# Swaps in an antibody Fv designed against a LAMTOR5-like protein

The target was the ragulator complex protein LAMTOR5-like from Comatulida, or possibly one domain of it: MEGELDIQLDKTMNAPGVTGVICTDQQGLCLGVKGESLSQSAGLVTGLAQQAALLSSDGSKVPVVCLEYEKGNILIKSEKGVSMAVRKVKL

The starting Fv, with heavy chain (HC) and light chain (LC) each numbered sequentially, was: VH: EVQLVESGGGLVQPGGSLRLSCAASGFTISSYSIHWVRQAPGKGLEWVASIWIYIKTKSYADSVKGRFTISADTSKNTAYLQMNSLRAEDTAVYYCARGENDFDDEDDFFSLSPFAYWGQGTLVTVSS VL: DIQMTQSPSSLSASVGDRVTITCRASQSILDDLAWYQQKPGKAPKLLIYSADSLHSGVPSRFSGSRSGTDFTLTISSLQPEDFATYYCQQYFKLPFTFGQGTKVEIK

Here is the predicted structure of the unmutated complex.
Amino acid sequence: MEGELDIQLDKTMNAPGVTGVICTDQQGLCLGVKGESLSQSAGLVTGLAQQAALLSSDGSKVPVVCLEYEKGNILIKSEKGVSMAVRKVKL
Amino acid sequence: EVQLVESGGGLVQPGGSLRLSCAASGFTISSYSIHWVRQAPGKGLEWVASIWIYIKTKSYADSVKGRFTISADTSKNTAYLQMNSLRAEDTAVYYCARGENDFDDEDDFFSLSPFAYWGQGTLVTVSS
Amino acid sequence: DIQMTQSPSSLSASVGDRVTITCRASQSILDDLAWYQQKPGKAPKLLIYSADSLHSGVPSRFSGSRSGTDFTLTISSLQPEDFATYYCQQYFKLPFTFGQGTKVEIK
Repeated sequence: MEGELDIQLDKTMNAPGVTGVICTDQQGLCLGVKGESLSQSAGLVTGLAQQAALLSSDGSKVPVVCLEYEKGNILIKSEKGVSMAVRKVKL
Repeated sequence: EVQLVESGGGLVQPGGSLRLSCAASGFTISSYSIHWVRQAPGKGLEWVASIWIYIKTKSYADSVKGRFTISADTSKNTAYLQMNSLRAEDTAVYYCARGENDFDDEDDFFSLSPFAYWGQGTLVTVSS
Repeated sequence: DIQMTQSPSSLSASVGDRVTITCRASQSILDDLAWYQQKPGKAPKLLIYSADSLHSGVPSRFSGSRSGTDFTLTISSLQPEDFATYYCQQYFKLPFTFGQGTKVEIK
């Protein structure tokens, strides 16, 4: 389990433009982090993802929260009881 | 229909330069990635370079770093491979290919993708 | 870099035969493996992505599977148009790397 999560985080970090990733459990505990740190935001990441999931009434797709900044984006999604946030460069 | 058409191949002497073009139709390259893959005569496939146009990110194989430059002109819907300081071992058919968006799934944020669309290739021969 | 070791380098088979080609990654690549078919003088054609997913328009006689870092392409009943060279490719991380290829020839 720990090894598989680590490999999944490495895969996310391998994608072009990704500079950081954090994965949290349902209580906001950091399960793993790589790259530019989001660890101080673990609880906020989890909270945003959980609130965003409540906005999806049809259940067809889990919503992605996009926080757009001048120099990049943070993308946040919950899936299978886990929340993930990805920091990505823009333009 | 998605198409990629390479051009610009030919015979060049060692140390020379060529610019390959990859003209795209049926899609807008600014939303995708474009890749160059080469195949030496009778040999296998070797990745050369990639550009993720949306995020202006480029990557090169070690064998071509510093000599080749990948670029794109979105107004012409065309990608390019500028090849400088050519060597005999650069002799190959050069293919351009498009990374595929449809391989995204809900578990993967912005993952690498395989190549679903390829051009016909253009031959580069480097010899005296 | 991730090494992709393909076997066999070549094989001879008859129409109707079941053909199996293997590819081993030097480290875990999850399911980020593609299979390509290439005929002489043509560009490669994507057959399988994500280790076992058929690309659109590919006949159902082609299938892929994964066991750890070992990947298999199977052709359940070889057809005349299947005589070609097959390549695996990992797309888990850069640099993208291919297996050396497997040539399937008429017996």

All structures and binding outcomes described here were predicted by computation rather than measured.

1. The first mutant combined HC Phe110Tyr in CDR-H3 with LC Phe92Ala in CDR-L3, and predicted binding was sharply down from the starting design. HC Phe110 had rested on target Leu75, while LC Phe92 had lain against Ile7 and Lys11 of a target helix and made a backbone hydrogen bond to target Asn14. The mutant could not be placed on the target with confidence. Adding a hydroxyl near a leucine or removing a ring from the helix may have been costly, but the two effects could not be separated.

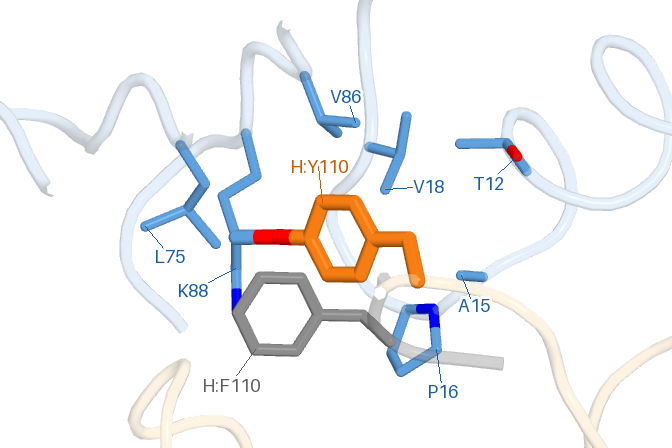
HC Phe110Tyr is shown near target Leu75, Val86 and Lys88, with the old side chain gray, the new one orange and target residues blue. In every panel, a dashed line is a polar contact in that particular model; only those that persist from model to model count as bonds in the text.

2. HC Leu112Phe in CDR-H3, paired with LC Ser28Thr in CDR-L1, seemed to hurt predicted binding badly. HC Leu112 had only brushed target Asn14 and Pro16, as LC Ser28 had target Ile7. Both swaps added bulk, so crowding was a possible cause, although no reliable complex emerged to show it. The starting design was kept.

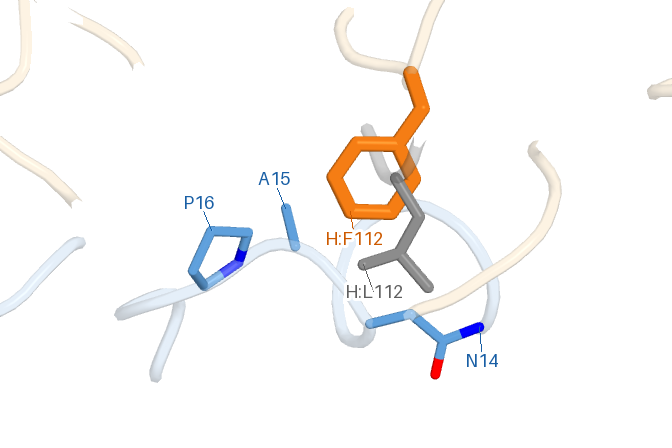
HC Leu112Phe is shown beside target Asn14, Ala15 and Pro16.

3. The binder was changed by HC Asp107Lys, HC Phe109Tyr and LC Phe92Gln. What followed for modelled binding was severe impairment. In CDR-H3, Asp107 had grazed target Lys77, and Phe109 had grazed target Ala15, Leu75 and Val86. The swaps put a positive charge near a target lysine and made two hydrophobic side chains more polar, including the LC ring that lay on the target helix. Any of these could have contributed, but the mutant's position was too uncertain to tell, and it was dropped.

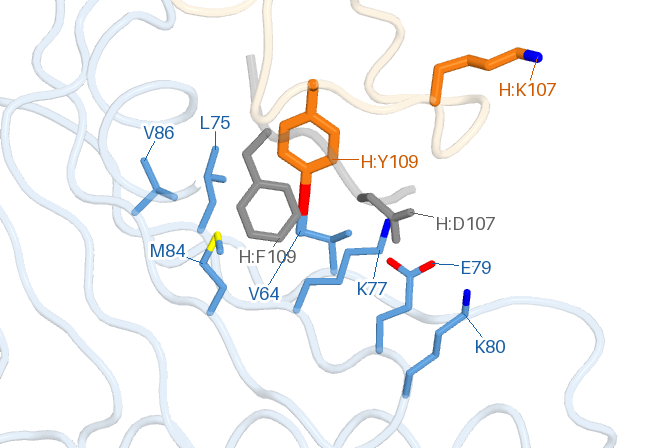
HC Phe109Tyr and Asp107Lys are shown with target residues including Leu75, Lys77 and Val86.

4. For HC Trp52Leu, Phe109Met and Phe110Trp together, the prediction was that binding fell steeply. Trp52, in CDR-H2, had lain against target Pro16, a common pairing of an aromatic side chain with a proline ring. Leucine offered less surface there, while the other two swaps reshaped the part of CDR-H3 facing target Leu75. With no dependable model of the new complex, the loss could not be assigned to one site. The starting design remained the best design so far.

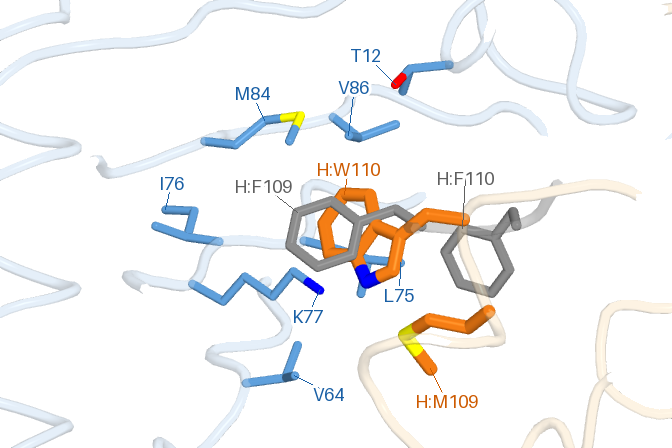
HC Phe110Trp and Phe109Met are shown near target Leu75, Lys77, Met84 and Val86.

5. HC Thr57Lys, a single swap in CDR-H2, seemed to help predicted binding. Threonine had lightly touched Pro16 and Gly17 in a target loop, and lysine brushed only Pro16, so the local contacts did not explain the gain. Elsewhere, HC Glu106 no longer sat close to target Glu79, and HC Phe110 lost its packing against target Leu75. Relief of repulsion between the two glutamates may have helped indirectly. This mutant became the best design so far.

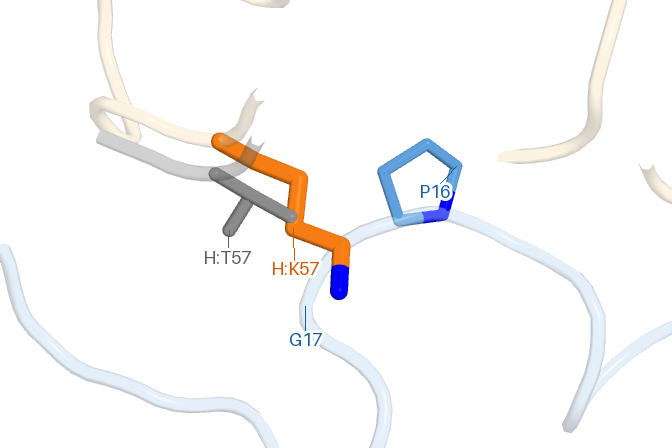
HC Thr57Lys is shown beside target Pro16 and Gly17.

6. The binder was next changed by HC Ser30Arg in CDR-H1, with essentially no net effect on computed binding. Neither serine nor arginine kept a steady contact with the target, so the added length and charge presumably had nothing to act on. The swap was not carried forward.

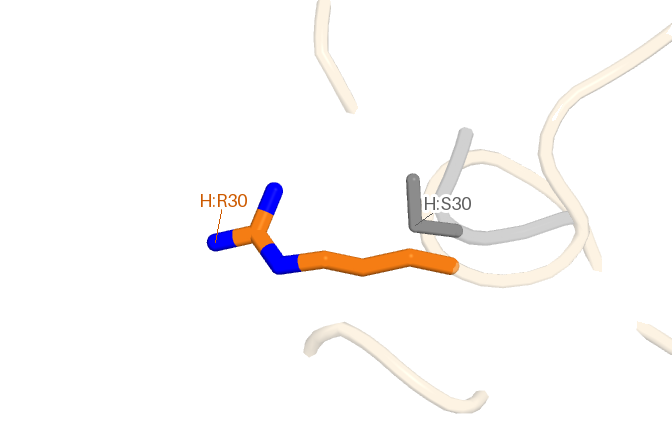
HC Ser30Arg is shown with no target residue close enough to be drawn.

7. The call for HC Phe109Tyr with HC Leu112Phe was that predicted binding was far down. In the best design so far, Phe109 sat against Leu75, Lys77, Met84 and Val86 on the target's strands, and Leu112 against target Pro16. The mutant had no trustworthy placement. A hydroxyl may have been hard to bury in that largely hydrophobic patch, or a ring too bulky at HC 112. Both swaps had appeared in earlier poor mutants, but neither was tested alone, and neither was kept.

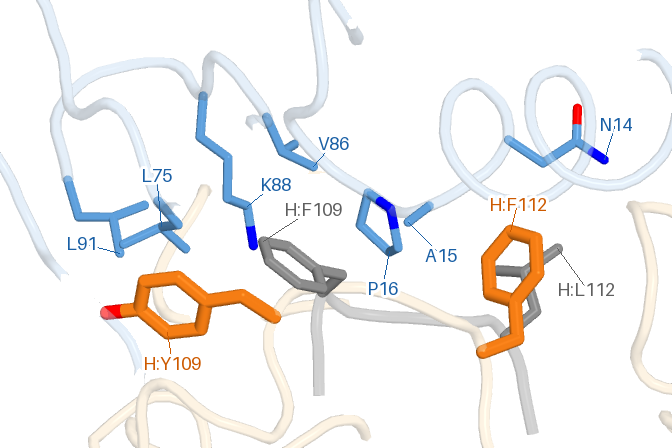
HC Phe109Tyr and Leu112Phe are shown with target residues including Pro16, Leu75 and Val86.

8. HC Lys57Tyr, Glu106Val and Phe109Ile together appeared to strengthen modelled binding. Tyr57 settled against target Pro16, which lysine had only brushed. Val106 packed against target Val64, whereas glutamate had merely skimmed target Val64 and Leu75. Ile109 covered less of the strands than phenylalanine had, but kept target Leu75 and gained a backbone hydrogen bond to target Lys88. Its neighbour HC Phe110 shifted from target Lys88 onto Leu75 and Val86. Better matching of nonpolar surfaces was a plausible reason for the gain, though no single swap could be credited. All three were carried forward.

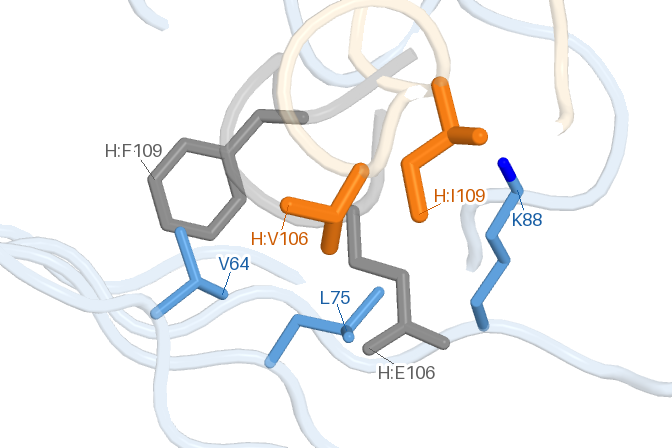
HC Phe109Ile and Glu106Val are shown near target Val64, Leu75 and Lys88, with the old binder laid onto the new pose.

9. CDR-H2 was changed by HC Lys56Asp and Tyr57Leu. What followed for predicted binding was enhancement. Asp56 lay against target Leu91, which lysine had hardly reached, and Leu57 preserved the contact with target Pro16, so that contact did not require an aromatic ring. The closer fit at Leu91 may have mattered, as may the removal of a positive charge from a loop near target Lys88, although Asp56 formed no salt bridge. Both swaps entered the best design so far.

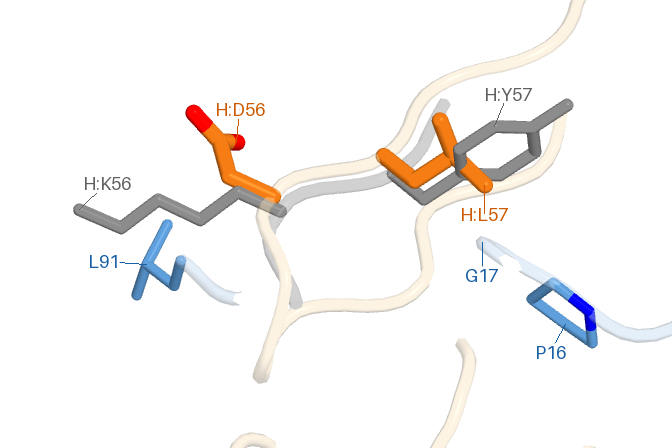
HC Tyr57Leu and Lys56Asp are shown beside target Pro16, Gly17 and Leu91.

10. For HC Leu57Phe with LC Leu30Val, computed binding was sharply down. HC Phe57 reached beyond target Pro16 to Gly17 and Leu91. In CDR-L1, Leu30 had spanned target Ile7, Gln8 and Lys11, whereas valine retained only Ile7. The ring may have sat awkwardly on the target loop, or the β-branched valine on the helix, but the contacts alone did not account for so large a loss. Both swaps were discarded.

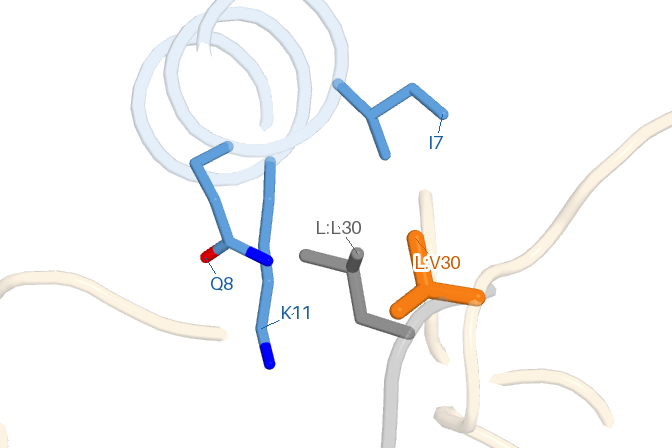
LC Leu30Val is shown beside target Ile7, Gln8 and Lys11.

11. HC Tyr54Glu, HC Val106Tyr and LC His55Gln, taken together, seemed not to matter for predicted binding. In CDR-H2, Tyr54 had hydrogen-bonded to target Lys88, and glutamate lay against target Leu91 instead. HC Tyr106 met target Val64 as valine had, and LC 55, in CDR-L2, had no lasting contact in either form. New packing joined HC Ile55 to target Leu91, HC Phe103 to target Pro16, and HC Ile109 to target Lys88, perhaps offsetting the lost hydrogen bond. The best design so far was unchanged.

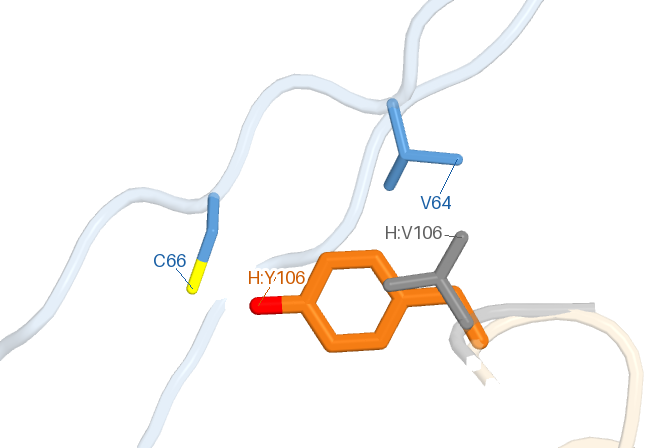
HC Val106Tyr is shown near target Val64 and Cys66.

12. The binder was changed by HC Ile55Val and Leu57Lys, and no clear effect on modelled binding followed. Ile55 had rested on target Pro16, and valine met target Gly17 and Val89 as well. Lys57 kept leucine's contact with Pro16, probably through the hydrocarbon part of its side chain, and HC Tyr54 gained contact with target Leu91. The wider set of contacts brought no predicted advantage, and the swaps were not retained.

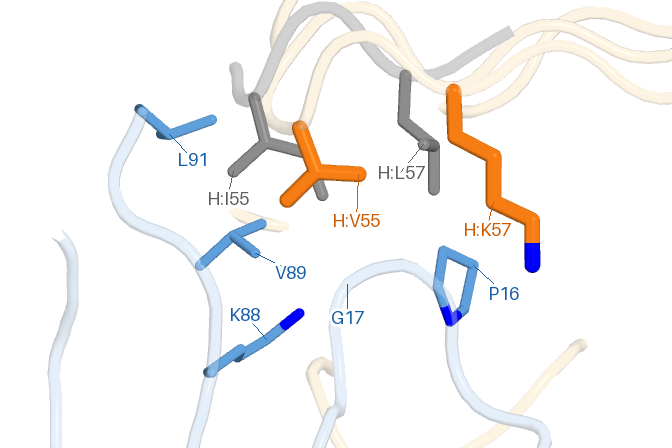
HC Ile55Val and Leu57Lys are shown with target residues including Pro16, Gly17 and Val89.

13. The call for HC Ile53Val, HC Leu57Ile and LC Leu30Gly was that predicted binding stayed about flat. HC 53, in CDR-H2, lost a marginal contact with target Leu91, and HC Ile57 stayed on target Pro16. LC Gly30 gave up leucine's packing along the target helix and only grazed Ile7, while HC Ser111 came to lie against target Lys11. LC Leu30 thus appeared dispensable in this setting, which suggested that lost contacts at LC 30 were not the whole explanation for mutant 10. None of these swaps was kept.

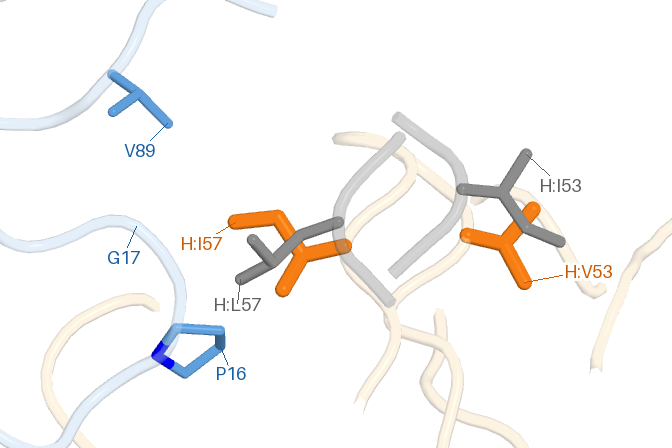
HC Leu57Ile and Ile53Val are shown near target Pro16, Gly17 and Val89.

14. HC Tyr54Glu with HC Ile109Phe seemed to hurt computed binding. Glu54 lost tyrosine's hydrogen bond to target Lys88 and scarcely reached target Leu91. Phe109 lay against target Leu75 and Lys88, but without the backbone hydrogen bond seen with isoleucine. Since Tyr54Glu had been tolerated in mutant 11, where Ile109 remained, the cost may have come from losing both hydrogen bonds to Lys88 at once. The best design so far stood.

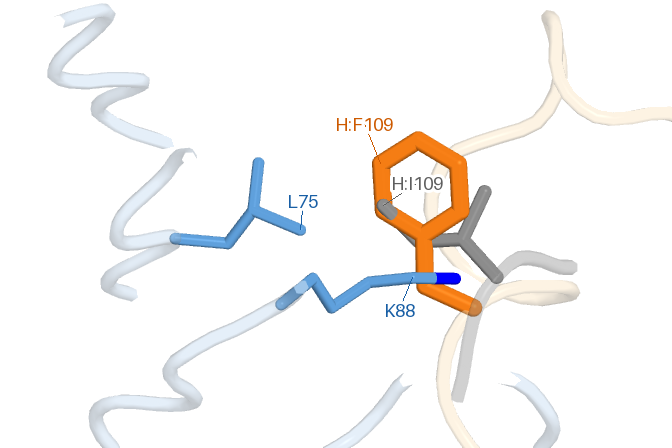
HC Ile109Phe is shown beside target Leu75 and Lys88.

15. The binder was changed by HC Ile29Leu, HC Ile109Phe and LC Asp32Leu. What followed for predicted binding was heavy impairment. HC Ile29, in CDR-H1, had made no steady contact, whereas HC Ile109 had engaged target Leu75 and Lys88, and LC Asp32, in CDR-L1, had formed a salt bridge with target Lys11. Leucine could not supply that charge pair, which may have compounded a cost at HC 109. No credible complex was obtained to check this, and the mutant was set aside.

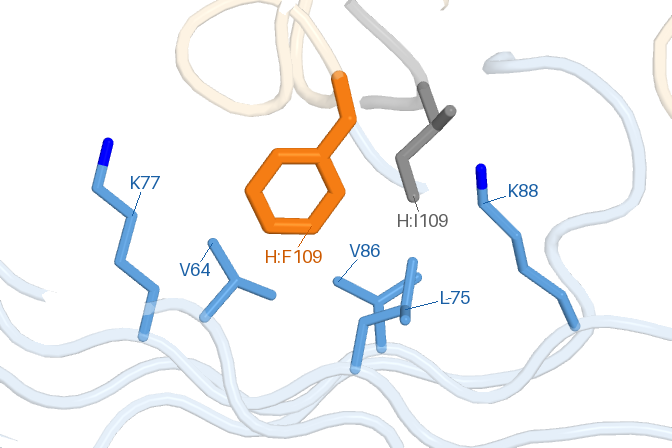
HC Ile109Phe is shown with target Val64, Leu75, Lys77, Val86 and Lys88.

The best design overall was mutant 9, which differed from the start by HC Lys56Asp, Thr57Leu, Glu106Val and Phe109Ile. Its predicted binding was far better than that of the starting design, and its interface was modelled with moderate confidence.

Its sequence was: VH: EVQLVESGGGLVQPGGSLRLSCAASGFTISSYSIHWVRQAPGKGLEWVASIWIYIDLKSYADSVKGRFTISADTSKNTAYLQMNSLRAEDTAVYYCARGENDFDDVDDIFSLSPFAYWGQGTLVTVSS VL: DIQMTQSPSSLSASVGDRVTITCRASQSILDDLAWYQQKPGKAPKLLIYSADSLHSGVPSRFSGSRSGTDFTLTISSLQPEDFATYYCQQYFKLPFTFGQGTKVEIK

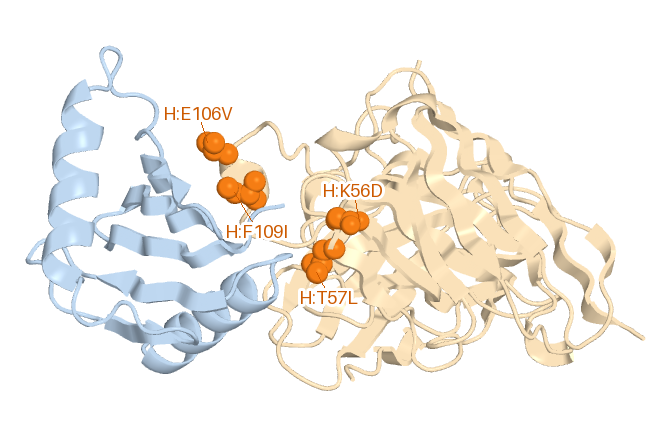
The whole final complex is shown with the target pale blue, the binder pale orange and the side chains that differ from the start as orange spheres.

The predictions favored a binder that engaged three parts of this target. Around target Pro16, they favored nonpolar contact from HC Trp52, Ile55, Leu57 and Leu112, with HC Asp56 against target Leu91. HC 57 was fairly permissive, since lysine and isoleucine also served in mutants predicted to bind about as well.

On the target's strands and adjoining loops, they favored hydrophobic CDR-H3 side chains: HC Val106 on target Val64, Ile109 on target Leu75, and Phe110 across target Leu75, Lys77 and Val86. Polar contacts accompanied this packing, with hydrogen bonds from HC Tyr54 and Ile109 to target Lys88 and a salt bridge from HC Asp107 to target Lys61. On the target helix, they favored an aromatic residue at LC 92 and an acidic one at LC 32, opposite target Lys11.

The swaps to avoid were all seen in combinations, so each remained a suspect rather than a proven cause. The predictions disfavored mutants with tyrosine at HC 109 or 110, phenylalanine at HC 57 or 112, or lysine at HC 107. They also disfavored those that gave up the ring at HC 52 or LC 92, the salt bridge to target Lys11, or both hydrogen bonds to target Lys88.